Design review of a minibinder against a bacterial DUF1643 protein

The target was a bacterial DUF1643 domain-containing protein. Its site consisted mostly of loops, with a few helical residues, and mixed hydrophobic surface with acidic and basic patches.

Target sequence: MPKAKKATAALGSPAPLPLGPVDPLVRERTRFSPDRTHRFTLFRHWGDVEDYACGISMNPSGATEEDGDQTVDGMCDRARNYWGVGAYYQLNVMSIRGTYSDELGSAQTLSLPENDKWIREIAPKARFVVVSWGRTGHMSGRGTEVEKILREVCDPEKVFCFAKNKDGSPTHPLYISRNAPLIPFFS

Starting minibinder, 87 residues: MNVEPASSVNEFLERIADAYRAKGYSLEIEIDPDSDDRDVSAVAVVKLTLRLADGEGELSGTALHELQRDDDGQWRIVSGVALADEQ

Predicted starting complex, target first:
């Protein structure tokens, strides 16, 4: 089980920190749809780029190759300072970016098929996977579909969450303490 | 969506509803009855209807908003998605 370090928890986390000049590997491994309305993967590193944790949340927020957001920055802080991996991939159960997600209208497709392809490529090579898509991920049906993928491609003992809701879904990380320990997701 | 936090989940639901009304939606909103509402988390279920301009008909669907109560006792949206009805 990955260990958590002592927390440097930050209520009201600061604005996402931009990267300096875009690192070529961050650019290469961060993947959007051509029109950028979907994000499939986001990559960050500070150490060994092959030793990474993989997070799977509900859907992307504002982070890009150049910009962070509160959720991604918090997960990277945990990965770097508490879990001790050299890199981090952020994936999601739905690929639609949050700007397009909470209204009816032009965003008809919530997740493109490429999203599942990247989960299958990235999750099994991670040191471990942290799932956190919330009850809404479960209620949408996408959580169940991604659980099926993870059982197919990962050792189930490598899949963790911060906590489980009563319906079995993994809690969303935004307002969870940085030092919260990880628990097994698959019983 | 940007909704001011509230210490009461019911007040927070009304703020979500008002934000959708300001965007032109008609709606019904409730806490998902299967939520474990132990003062820490909930799901808002919002049935939405939007009449299109120029009499082009309407859109309908359901928005799901994951809500969490932070350490200061304030309810906030942590994720959300709108699921359009199929026709």
């Amino acid at each position: 089980m990955p260990k958590a370090k002592k927390a440097t928890a930050a209520l009201g986390s600061p604005a996402p920190l931009p990267l300096g000049p875009v690192d070529p590997l961050v650019r290469e491994r961060t993947r959007f749809s051509p029109d950028r309305t979907h994000r499939f993967t986001l990559f960050r590193h500070w150490g060994d780029v092959e030793d990474y944790a993989c997070g799977i949340s509900m859907n992307p927020s504002g982070a890009t190759e150049e910009d962070g957001d509160q959720t991604v920055d918090g997960m990277c802080d945990r990965a770097r300072n508490y879990w001790g991996v050299g890199a981090y991939y952020q994936l999601n159960v739905m690929s639609i970016r949050g700007t397009y997600s909470d209204e009816l209208g032009s965003a008809q497709t919530l997740s493109l098929p490429e999203n599942d392809k990247w989960i299958r490529e990235i999750a099994p090579k991670a040191r471990f996977v942290v799932v956190s898509w919330g009850r809404t991920g479960h209620m949408s049906g996408r959580g169940t579909e991604v659980e099926k993928i993870l059982r197919e491609v990962c050792d189930p003992e490598k899949v963790f969450c911060f906590a489980k809701n009563k319906d079995g879904s993994p809690t969303h990380p935004l307002y969870i303490s940085r030092n919260a320990p990880l628990i097994p997701f698959f019983s | 969506m940007n909704v001011e936090p509230a210490s009461s989940v019911n007040e927070f639901l009304e703020r979500i509803a008002d934000a959708y009304r300001a965007k032109g939606y008609s709606l019904e909103i409730e806490i998902d009855p299967d939520s474990d509402d132990r003062d820490v988390s909930a799901v808002a279920v919002v049935k939405l209807t939007l009449r299109l301009a120029d009499g082009e008909g309407e859109l309908s669907g359901t928005a799901l908003h994951e809500l969490q109560r932070d350490d200061d006792g304030q309810w906030r949206i942590v994720s959300g998605v709108a699921l359009a009805d199929e026709q």

All structures and binding outcomes here were computed, and none was checked by experiment.

In the starting model, the binder's strands lay against target Arg135, Thr136 and Met139 and reached target His172 and Tyr175. Its fourth strand made backbone hydrogen bonds with target Ser101, while its first helix and the following loop met target Asp102, Glu103 and Leu104. Each design was made from, and compared with, the best one so far, called the baseline.

1. Following S35D, predicted affinity increased over the starting design. Binder Ser35, in a loop, had hydrogen-bonded to target Arg135. The aspartate only grazed that arginine, and binder Asp34 lost its backbone hydrogen bond to it. The contacts did not explain the gain, although extra negative charge may have suited this basic patch. This design became the baseline.

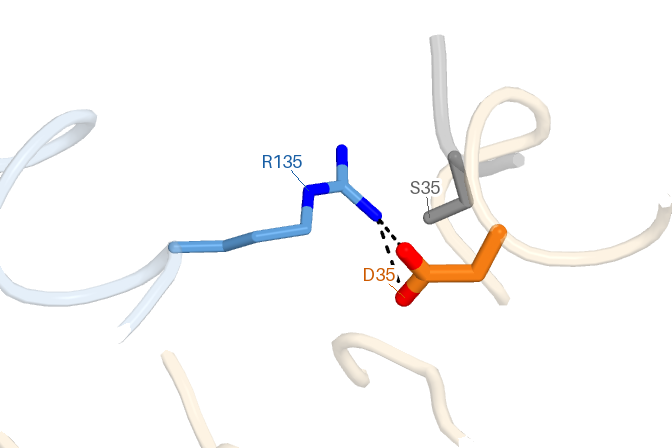
S35D beside target Arg135, with the old side chain in gray, the new one in orange and the target in blue. The close-ups each come from a single predicted structure, whose polar contacts are dashed; a bond that most other predictions lack is treated as absent in the text.

2. The G80S design was computed to be about neutral for binding. Serine at this fourth-strand position kept the backbone hydrogen bond that glycine had made to target Ser101, suggesting that a small side chain fitted but added little. The baseline stayed as it was.

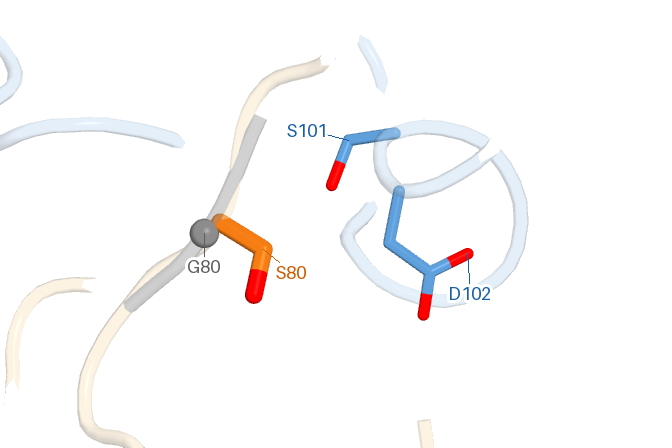
G80S with target Ser101 and Asp102.

3. The H65F design was dropped, with far worse predicted binding. Binder His65, on the third strand, had brushed target Asp102 and Thr136, whereas phenylalanine rested against target Tyr100. The binder gained contacts with target Asp102, but its Lys23 lost packing with target Glu103, its Tyr25 a hydrogen bond to the target Leu104 backbone, and its Val43 contact with target Thr136. The larger, nonpolar ring may have shifted how the binder sat.

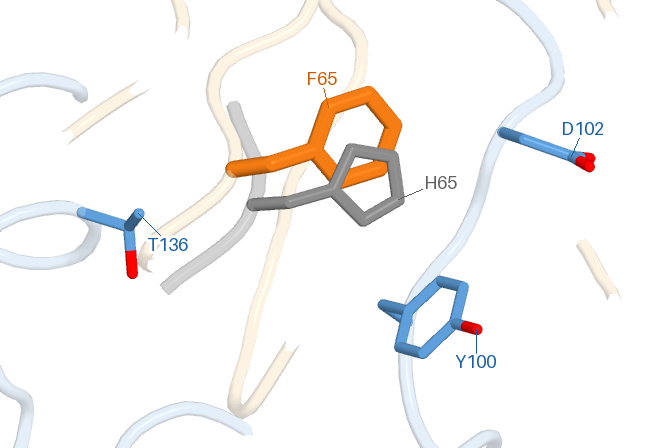
H65F with target Tyr100, Asp102 and Thr136.

4. Under L83R, modelled binding was impaired. Binder Leu83, on the fourth strand, had lain against target Ser140. Arginine hydrogen-bonded to that residue's backbone instead, and binder Gln68 lost its bond to the backbone of target His172. The new polar contact apparently did not repay the loss of nonpolar packing, and leucine was retained.

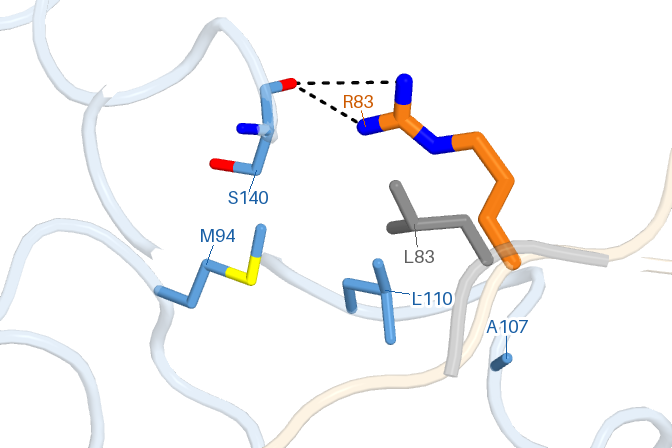
L83R with target Met94, Ala107, Leu110 and Ser140.

5. With Q68M and G80S together, the complex was predicted to be more stable. Binder Gln68, on the third strand, had hydrogen-bonded to the backbone of target His172 and leaned on target Tyr175. Methionine gave up the bond and nestled against both residues, as suits a flexible, sulfur-containing side chain beside aromatic rings. Binder Ser80 kept the backbone bond to target Ser101. Since G80S alone had changed little, Q68M probably supplied the gain. Both joined S35D in the baseline.

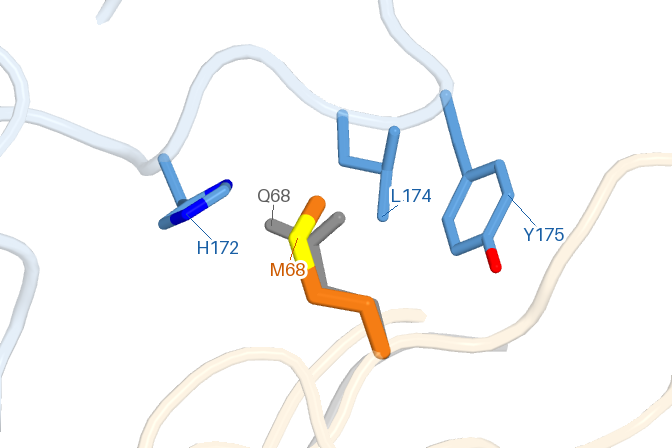
Q68M with target His172, Leu174 and Tyr175.

6. Carrying F12L, the binder was essentially unchanged in predicted binding. Neither phenylalanine nor leucine at this first-helix position made lasting contact with the target, which probably explained the tolerance. The substitution was not adopted.

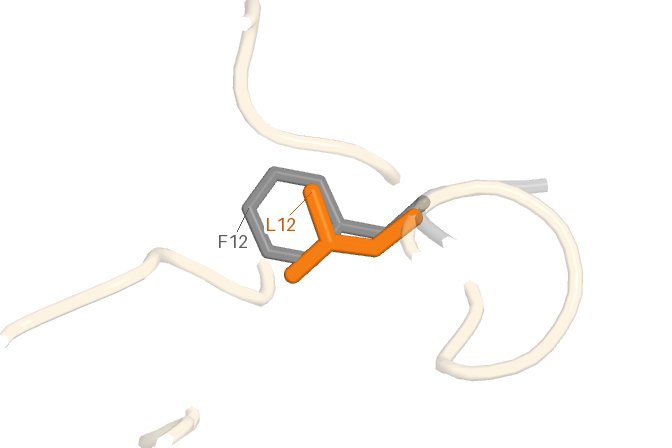
F12L, with no target residue near enough to be drawn.

7. Following Y20F and V43L, computed affinity decreased. Without its hydroxyl, binder residue 20 in the first helix lost its hydrogen bond to the backbone of target Asp102. On the second strand, binder Leu43 kept valine's contacts with target Arg135 and Met139 but not Thr136. Binder Leu64 also left that threonine, and binder Tyr25 disengaged from target Glu103. Either substitution could have been responsible, and neither was kept.

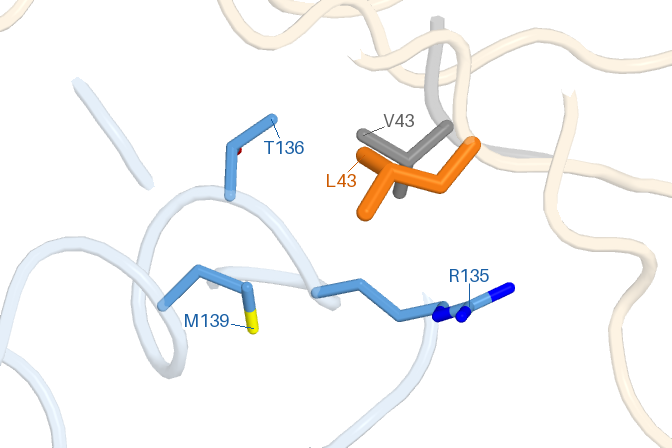
V43L with target Arg135, Thr136 and Met139.

8. For E66Y with A84L, the computed verdict was strongly detrimental. Binder Glu66, on the third strand, had hydrogen-bonded to the backbone of target Arg135 and Thr136 and to the threonine's side chain. Tyrosine made none of these bonds and simply lay against target Thr136 and His172. On the fourth strand, binder Leu84 settled against target Leu104, which alanine had scarcely reached. Binder Ser79 also lost its bond to target Thr136, and binder Tyr25 its packing with target Glu103. The pair was discarded.

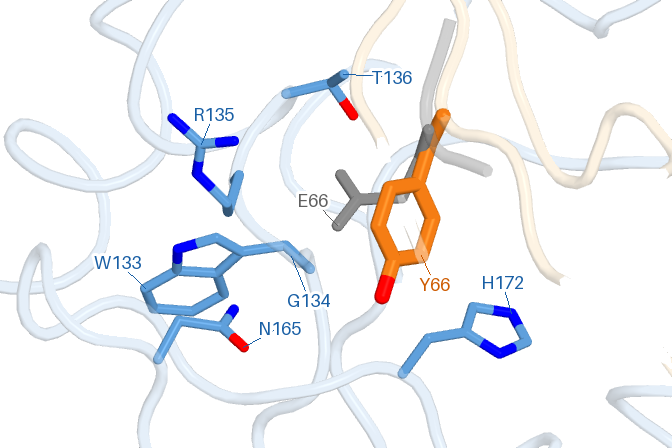
E66Y with target Trp133, Gly134, Arg135, Thr136, Asn165 and His172.

9. A84L alone brought no real gain or loss in predicted binding and was not kept. Leucine again made fuller contact than alanine with target Leu104, to no evident benefit. This pointed to E66Y as the main cause of the loss in design 8, probably because tyrosine could not reproduce the carboxylate's hydrogen bonds.

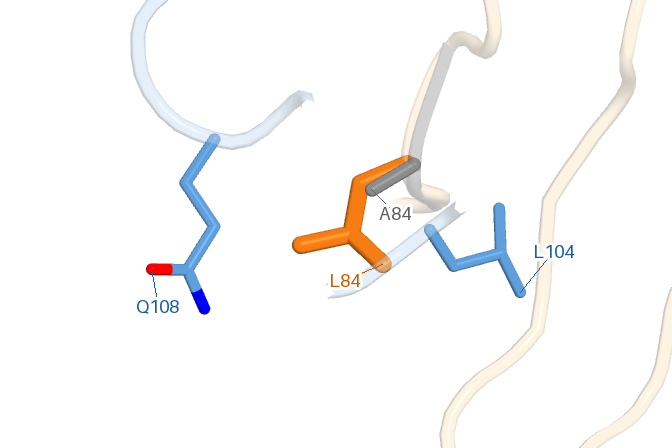
A84L with target Leu104 and Gln108.

10. Under Y25R and S80Q, predicted binding was impaired. Binder Tyr25, in a loop, had both packed against and hydrogen-bonded to target Glu103 and Leu104, whereas arginine offered only a salt bridge to the glutamate. Binder Gln80 lost serine's backbone bond to target Ser101, merely skimming it and target Asn59. Binder Ala82 gained contact with target Leu104, but binder Tyr20 lost its bond to target Asp102. Either substitution might have loosened the hold on this target loop, and the baseline stood.

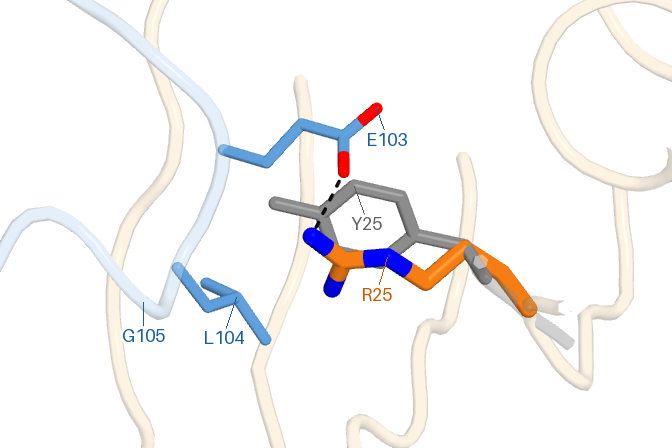
Y25R with target Glu103, Leu104 and Gly105.

11. With V43I and A82S, the complex was expected to be far less stable. Binder Ala82, on the fourth strand, had paired backbone to backbone with target Ser101 and fitted against target Asp102 and Glu103. Serine hydrogen-bonded to the target Ser101 backbone but lost the pairing and the packing. Binder Ile43 lost valine's contact with target Thr136, which also lost its packing with binder Leu64 and its side-chain bond to binder Glu66. With both regions disturbed, the cause could not be assigned, and neither substitution was kept.

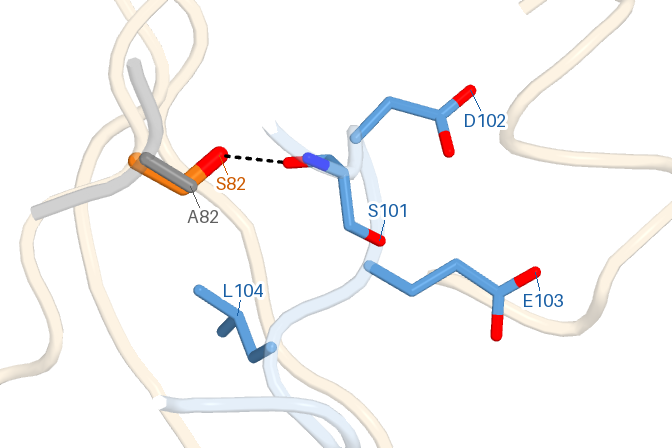
A82S with target Ser101, Asp102, Glu103 and Leu104.

12. Carrying A42V, the binder was impaired in modelled binding. Neither residue at this second-strand position steadily touched the target, but binder Glu66 lost its packing against target Thr136. The branched side chain may have acted indirectly by crowding its neighbours. Alanine stayed.

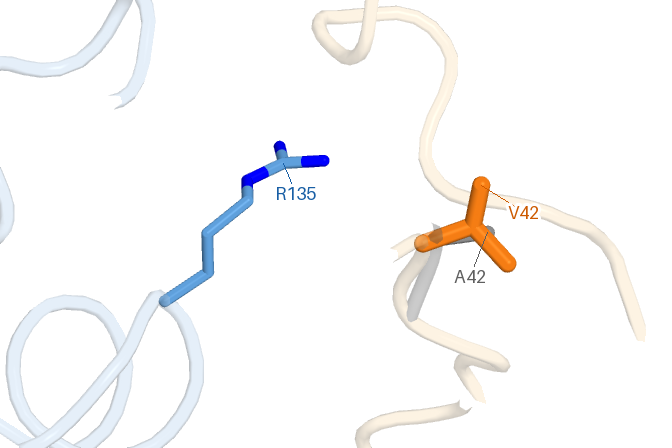
A42V with target Arg135.

13. Following S79D, predicted affinity was roughly maintained. This fourth-strand residue stayed against target Met58 but switched its hydrogen bond from target Thr136 to His172, while binder Leu64 lost contact with the threonine. The new bond may have offset those losses. The baseline kept serine.

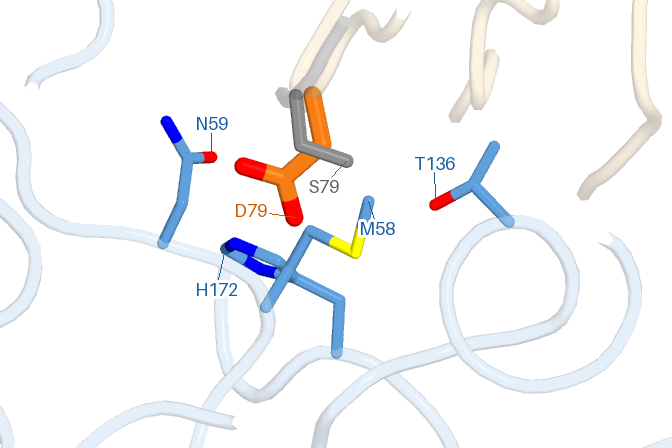
S79D with target Met58, Asn59, Thr136 and His172.

14. V43I with L48P was computed to be highly detrimental and was discarded. Binder Ile43 again missed target Thr136, while binder Pro48 still touched target Leu104, as leucine had. The fourth strand gained contacts, but binder Tyr20 lost its bond to target Asp102, and binder Lys23 its salt bridge and packing with target Glu103. Proline lacks a backbone amide hydrogen and may have distorted the second strand, although neither substitution was tried alone.

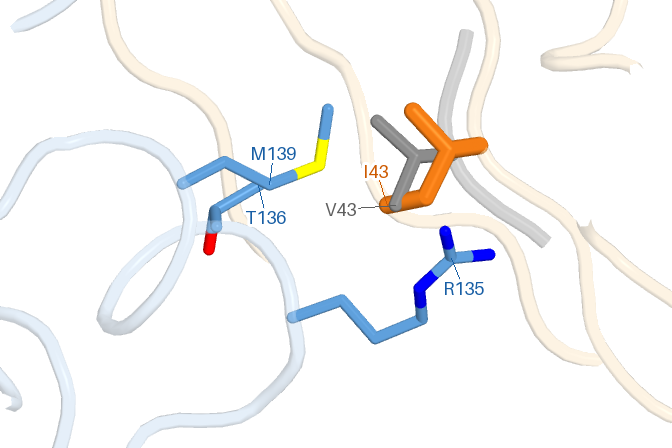
V43I with target Arg135, Thr136 and Met139.

15. The design with D35Y and V81N was dropped, its predicted binding being far worse. Binder Asp35 had lightly touched target Lys166 in the baseline, and tyrosine found no steady partner. Binder Val81, on the fourth strand, had sat among target Met58, Met94 and Leu110, whereas asparagine reached only the methionines. Binder Leu83 moved from target Ser140 to Leu110, and binder Asp39 gained a salt bridge to target Lys166. A polar amide in a hydrophobic patch was a plausible cost, but its effect could not be separated from that of removing the loop's aspartate.

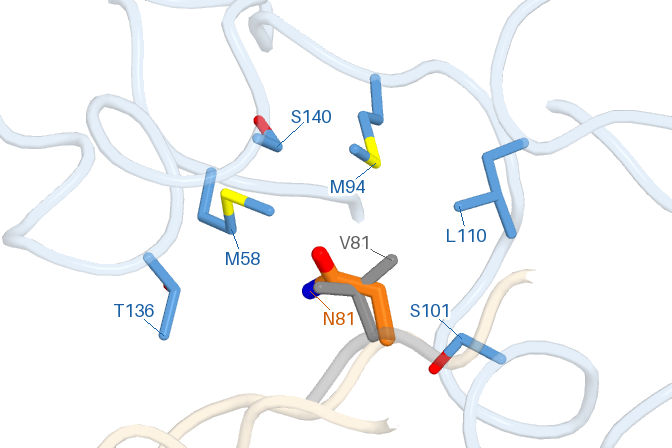
V81N with target Met58, Met94, Ser101, Leu110, Thr136 and Ser140.

The best overall was design 5, carrying S35D, Q68M and G80S. It was predicted to bind far better than the start, and its interface was modelled with confidence.

Final sequence: MNVEPASSVNEFLERIADAYRAKGYSLEIEIDPDDDDRDVSAVAVVKLTLRLADGEGELSGTALHELMRDDDGQWRIVSSVALADEQ

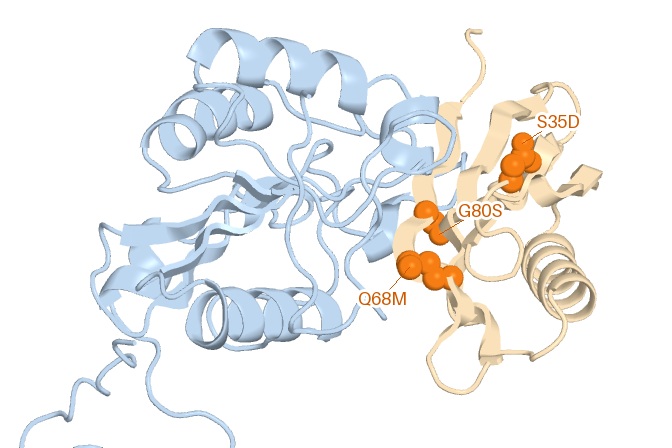
The final complex, with the target in pale blue, the binder in pale orange and the side chains that differ from the start as orange spheres.

For this target, the predictions favored a carboxylate at binder position 66 to hydrogen-bond with target Arg135 and Thr136, with binder Val43 and Leu64 packed alongside. They preferred methionine at binder position 68, against target His172 and Tyr175, and aspartate at binder position 35, near target Arg135 and Lys166. The best design also held the target loop from Ser101 to Leu104 through binder Tyr20, Lys23, Tyr25 and a small Ala82, and covered the target's methionine-rich patch with nonpolar binder Val81. Support for those residues, as for binder Val43 and Leu64, came only from contacts or paired substitutions.

On the binder, the predictions argued against phenylalanine at 65, arginine at 83, valine at 42 and probably tyrosine at 66. Larger residues at 43, proline at 48 and polar residues at 81 or 82 were suspect but never isolated. F12L, S79D, G80S and A84L were each tolerated alone without a predicted benefit.